# Shaping a minibinder against azurin

A phenylalanine sits in a loop of azurin from Methylobacillus flagellatus, within a surface patch rich in aromatic and methionine side chains. This patch is the site for a helical minibinder of 70 residues. All structures and binding changes described here are computational predictions, not experimental observations.

Target sequence: ASNCEVNVSAGDSMAFNTRSIDIPKSCKEFTVNFAHTGTASKAGMGHNWVLARSADVNDLAKAGVEAGIDKNFIPPNDPRVLAYTPLVGGGEKTSVTFKPSILKDGESYSFYCSFAFHSFMMRGTVKLVD

Starting binder: MTNIEKYEIFLSGLEKGEKPEDILEELKKNGVEVTVDEEEDARENLKVASKKLSPEFLKNQKKFVESLKQ

The two are predicted to dock like this:
Amino acid sequence: ASNCEVNVSAGDSMAFNTRSIDIPKSCKEFTVNFAHTGTASKAGMGHNWVLARSADVNDLAKAGVEAGIDKNFIPPNDPRVLAYTPLVGGGEKTSVTFKPSILKDGESYSFYCSFAFHSFMMRGTVKLVD
Amino acid sequence: MTNIEKYEIFLSGLEKGEKPEDILEELKKNGVEVTVDEEEDARENLKVASKKLSPEFLKNQKKFVESLKQ
């Protein structure tokens, strides 16, 4: 159970606490617990955790700006968004659970923050591991 | 360069109406490496942002980011 779950955080310095997440292939479900460790508001320095193929992140970031903050800067119903948490502000926590079977071995995946322009500074890798 | 400083460059350029390529050049000048593909994607994102993000949003973000630099 603990190896099918990870704690990820980001705060007012606009940085995730990690640059990579390994997901064991044995996990039927995987949970990301996300915490905003700063004090800044969601509207001012909101953060989330979004999973996508690495090649899709920049196009998703563009579509997210068009979707706006009321959509968590995430294009609604976009199949390229594999999993996501809502935006949170300082002191808030959220989580998402997804099935690792949506990921293909050998493909490149990333996590990022969708808040406008944060993904240029806030992204990391996700990979399936044995 | 800190992520806040990079963000400030984006916000300042968007608020001033600078062209995406000028904003990206400022980042490169400060040692930020950008691949050709990343540059094209960033340019398109900056075009969308300049049209979709209100001046009030940009000013509030800039003021807010300034308050975080303590």

Initially, the binder's helix 1 lies against azurin's Met14, Phe117, His118, Phe120 and Met121. Helix 3 follows the target helix bearing Asn58, Lys62, Val65 and Glu66, while helix 4 covers the area around target Gly44. Every mutation is in the binder, and each variant is built on and compared with the best design so far, called the working design.

## p.Val48Asn

What happens when a valine in helix 3 becomes asparagine? The variant is inferior by the score. Val48 rests against target Lys62, Val65 and Glu66, whereas the mutant cannot be placed reliably on azurin. A polar amide probably suits target Val65 and the neighboring carbon chains less well than valine does. The starting binder remains the working design.

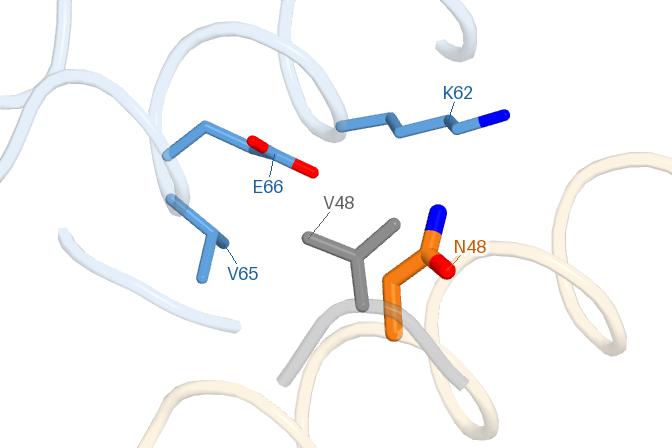
The p.Val48Asn site, with the old side chain in gray, the new one in orange, and target Lys62, Val65 and Glu66 in blue. Each close-up shows one of several predicted models, with close polar atoms joined by dashes; a bond that most other predictions lack is treated as absent in the text.

## p.Lys52Phe/p.Asn60Thr/p.Phe64Ile

How does phenylalanine in helix 3 fare alongside threonine and isoleucine in helix 4? By the score, the combination is slightly superior. Phe52 meets target Glu66 as lysine did, and position 60 has no lasting contact in either form. The smaller Ile64 keeps target Gly44 but gives up Ala40 and Met45.

Elsewhere, binder Phe10 gains target Phe117, and binder Val48 loses target Glu66. The small benefit cannot be assigned to any one mutation, and all three are carried forward.

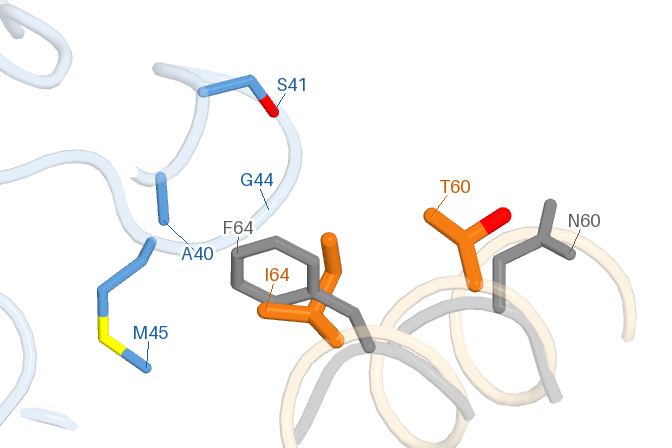
The mutations p.Phe64Ile and p.Asn60Thr with target Ala40, Ser41, Gly44 and Met45.

## p.Arg43Lys

Does exchanging one positive side chain for another in helix 3 matter? Here the score is essentially level. Neither arginine nor lysine holds a contact with azurin. Binder Tyr7 picks up target Met45 and binder Leu68 picks up target Ala40, while binder Phe10 lets go of target Phe117. The working design keeps arginine.

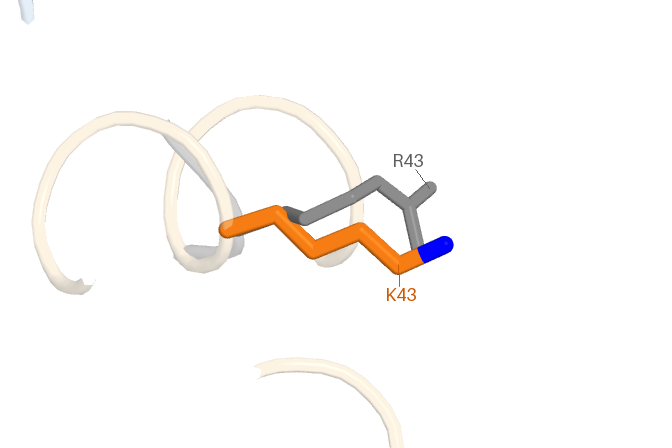
The p.Arg43Lys site, with no target residue near enough to draw.

## p.Lys6Ile/p.Thr35Ser/p.Ala49Met

What comes of isoleucine in helix 1, serine in a loop and methionine in helix 3? This variant is superior by the score. Ile6 lies against target Met121 as lysine did, and position 35 still has no steady partner. Where Ala49 touched only target Phe117, Met49 also reaches Val65 and Phe120.

Binder Leu11 and Leu58 join the packing around target Phe117 as binder Leu46 leaves it, and binder Tyr7 loses target His118. The long, flexible methionine plausibly fills hydrophobic space that alanine leaves open, although it is not tested alone. All three mutations enter the working design.

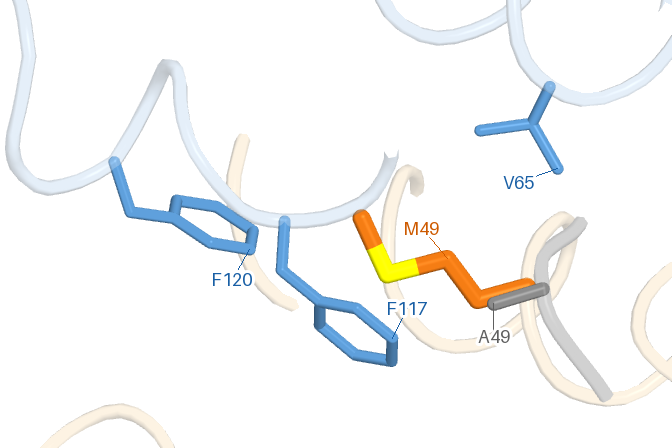
The mutation p.Ala49Met with target Val65, Phe117 and Phe120.

## p.Tyr7Phe

What follows from removing the tyrosine hydroxyl in helix 1? The result is inferior by the score. The ring still meets target Met14 and Phe117 but trades Met121 for Met45. Binder Met49 gains target Ala116, yet binder Ile4 and Ile6 lose target Ser13 and Met121, respectively, and binder Gln61 loses its hydrogen bond to the target Gly44 backbone.

The hydroxyl has no modelled hydrogen bond to azurin, so it may act indirectly by influencing how the binder sits. Tyr7 stays.

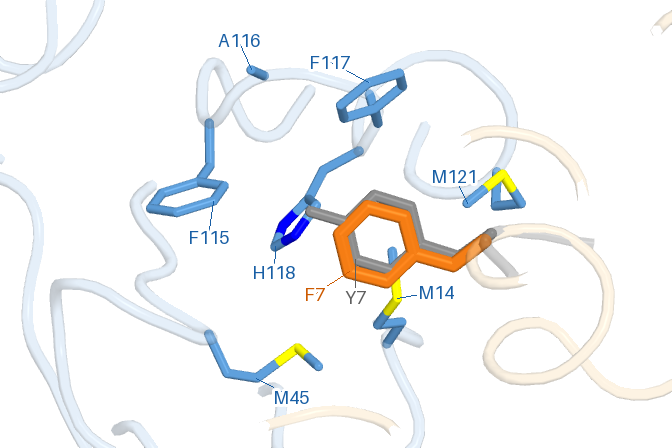
The mutation p.Tyr7Phe among target residues including Met14, Met45, Phe117 and Met121.

## p.Asn3Ile/p.Phe10Tyr/p.Leu68Tyr

How does the binder respond to isoleucine near its start and new tyrosines in helices 1 and 4? It is far inferior by the score. In the working design, Asn3 hydrogen-bonds to the backbone of target Met14, Phe10 lies against target Phe117 and Phe120, and Leu68 touches target Asp12.

No dependable arrangement emerges for the variant. Isoleucine's side chain cannot form hydrogen bonds, and Tyr10 may push a hydroxyl into a nonpolar contact, but the causes cannot be separated. None of the mutations is kept.

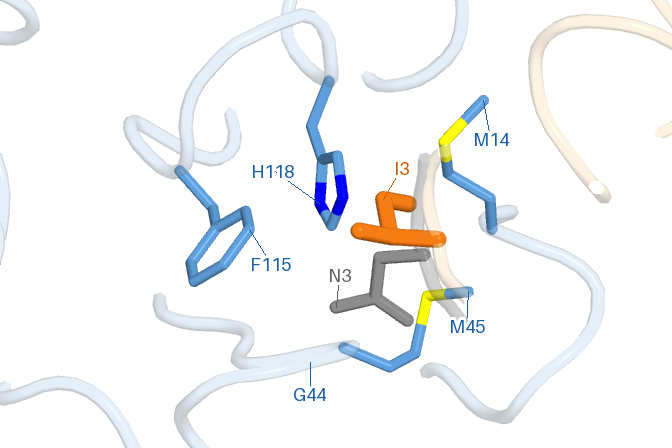
The mutation p.Asn3Ile, with the old binder overlaid on the new pose, beside target Met14, Gly44, Met45, Phe115 and His118.

## p.Val48Ile/p.Phe52Lys/p.Gln61Phe

What if Val48 grows to isoleucine, position 52 returns to lysine and Gln61 becomes aromatic? The score rates this set far inferior. Beforehand, Val48 touches target Lys62 and Val65, Phe52 touches target Glu66, and Gln61 hydrogen-bonds to the backbone of target Ala43 and Gly44.

The variant's placement is too uncertain to give new contacts. Phenylalanine cannot replace glutamine's hydrogen bonds, which is one likely cost, though the other mutations may contribute. The working design is unchanged.

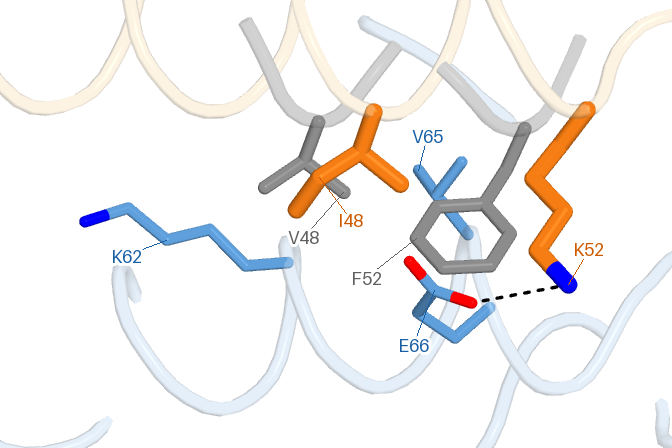
The mutations p.Val48Ile and p.Phe52Lys with target Lys62, Val65 and Glu66.

## p.Arg43Lys

How does lysine at position 43 fare now that the binder carries Ile6, Ser35 and Met49? This time it is superior by the score. Neither side chain engages azurin steadily, and the only contact change is that binder Asn3 loses its packing against target Met14. The contacts do not explain the gain, and the earlier tie suggests that the effect may depend on the surrounding sequence. Lys43 is adopted.

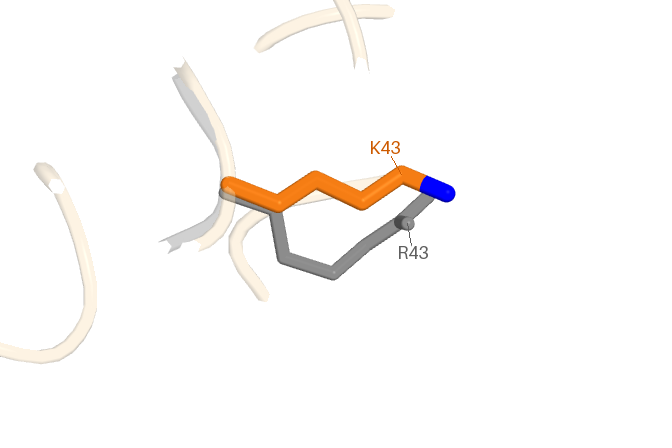
The mutation p.Arg43Lys, with no target residue within drawing range.

## p.Val36Pro

What does proline do at the start of helix 3? It yields a variant that is superior by the score. Position 36 has no persistent target contact before or after, though binder Asn3 regains its packing against target Met14. Proline restricts the backbone and is often tolerated in a helix's first turn, so it may steady the fold. Pro36 joins the working design.

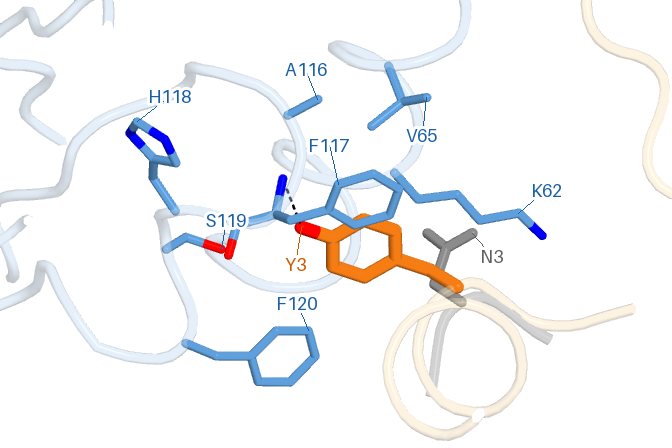
The p.Val36Pro site, too far from azurin for target residues to appear.

## p.Lys47Glu

Does reversing a charge in helix 3 make a difference? By the score, the two designs are about equal. Neither lysine nor glutamate has a stable partner on azurin, which fits that result. Binder Gln61 gains packing against target Gly44, while binder Asn3 loses packing against target Met14. Lys47 is retained.

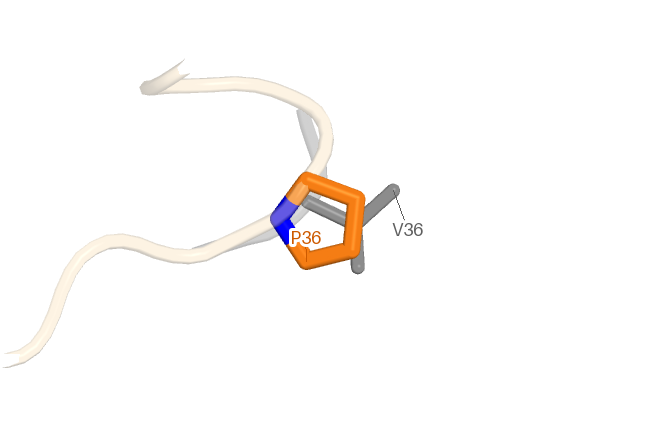

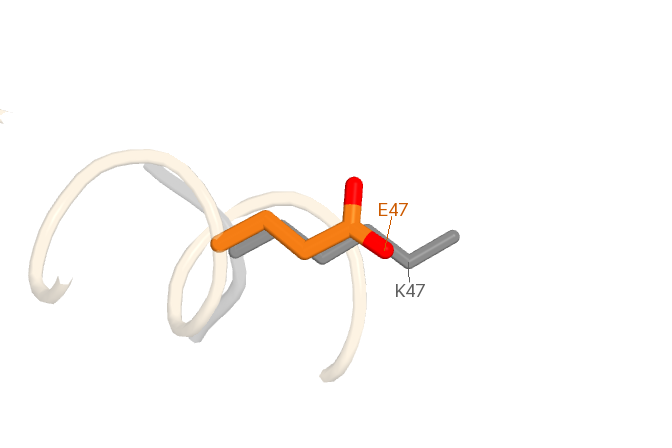

The p.Lys47Glu site, with no target residue close enough to show.

## p.Ser50Met

What is the effect of replacing a small serine in helix 3 with methionine? The variant is probably inferior by the score. Like serine, Met50 finds no lasting contact with azurin. Meanwhile, binder Asn3, Ile6 and Leu46 lose their packing against target Met14, Met121 and Phe120, respectively. The added bulk may shift the helices without contributing to the interface. Ser50 stays.

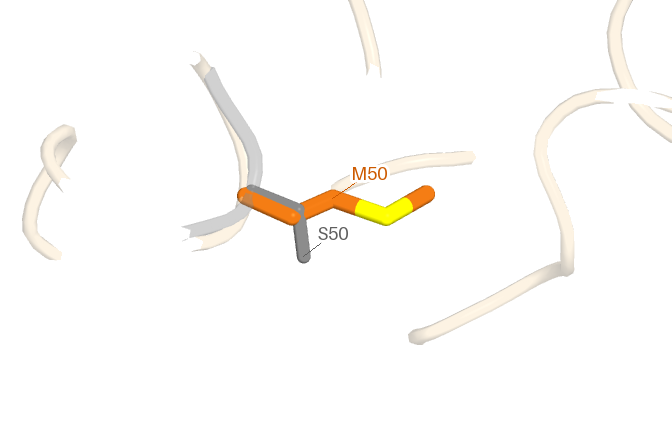
The mutation p.Ser50Met, with no target residue near enough to include.

## p.Tyr7Leu/p.Leu11Tyr/p.Asp41Ser

What happens when tyrosine and leucine trade places in helix 1 and Asp41 becomes serine? This combination is far inferior by the score. Each position nevertheless keeps its partners: Leu7 meets target Met14 and Phe117, Tyr11 meets target Phe117, and Ser41 hydrogen-bonds to target Asn58.

The changes appear elsewhere. Binder Ile4 loses target Ser13 and Met14, binder Leu46 moves from target Phe120 to Phe117, and binder Gln61 gains packing against target Gly44. Helix 1 may fit less snugly, but the contacts hardly explain so large a drop. The set is discarded.

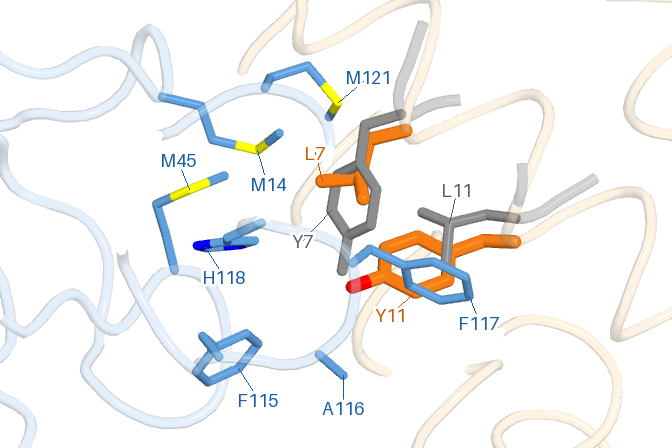
The mutations p.Tyr7Leu and p.Leu11Tyr among target residues including Met14, Phe117 and Met121.

## p.Asn3Thr/p.Ile64Gln/p.Leu68Trp

How does threonine in helix 1 combine with glutamine and tryptophan in helix 4? By the score, the result is probably inferior. The binder also sits differently on azurin. Position 3 leaves target Met14 and Met121 for Val65 and Glu66, hydrogen-bonding to the latter. Position 64 leaves target Gly44 to touch Phe120 and hydrogen-bond to Ser119. Position 68 leaves target Asp12 for Ala61, Lys62 and hydrogen bonds with Asn58.

These new contacts belong to a rearranged interface and apparently do not make up for the old one. The mutations are not carried forward.

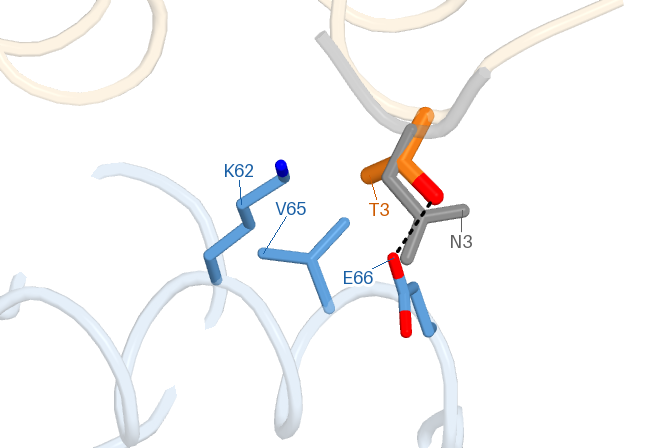
The mutation p.Asn3Thr, with the old binder overlaid on the new pose, beside target Lys62, Val65 and Glu66.

## What azurin asks of a binder

The best design is the one produced by the p.Val36Pro step. Relative to the start, it carries p.Lys6Ile/p.Thr35Ser/p.Val36Pro/p.Arg43Lys/p.Ala49Met/p.Lys52Phe/p.Asn60Thr/p.Phe64Ile and is far superior by the score. Its interface is predicted with moderate confidence.

Final binder: MTNIEIYEIFLSGLEKGEKPEDILEELKKNGVEVSPDEEEDAKENLKVMSKFLSPEFLKTQKKIVESLKQ

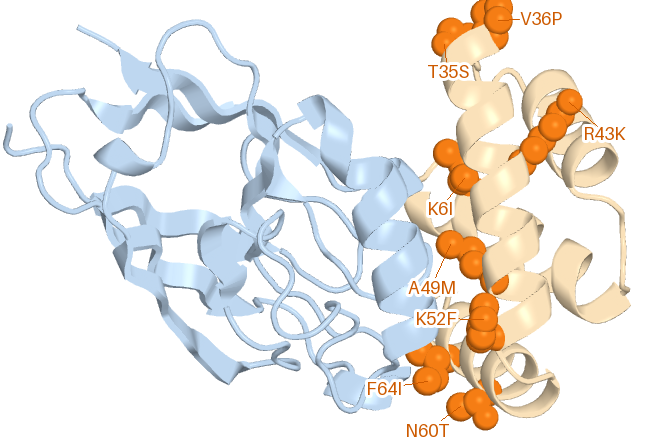
The whole final complex, with azurin in pale blue, the binder in pale orange and side chains that differ from the start as orange spheres.

The predictions favor a hydrophobic enclosure for target Phe117, built from binder Tyr7, Phe10, Leu11, Leu14, Met49, Leu53 and Leu58. Tyrosine is preferred to phenylalanine at position 7, and nonpolar valine to asparagine at position 48. A long hydrophobic side chain at position 49 spans target Val65, Phe117 and Phe120, although its benefit is seen only alongside other mutations.

Around this core, the favored design has polar anchors. Binder Asn3 and Gln61 hydrogen-bond to azurin's backbone, binder Asp41 does so to target Asn58, and binder Glu44 forms a salt bridge with target Lys62. Binder Pro36 and Lys43 are favored despite making no steady contact.

The predictions argue against combinations that replace the amides at positions 3 or 61 with hydrophobic groups or reshuffle the aromatic residues of helix 1. They probably also disfavor methionine at position 50, where the extra bulk finds no partner on azurin.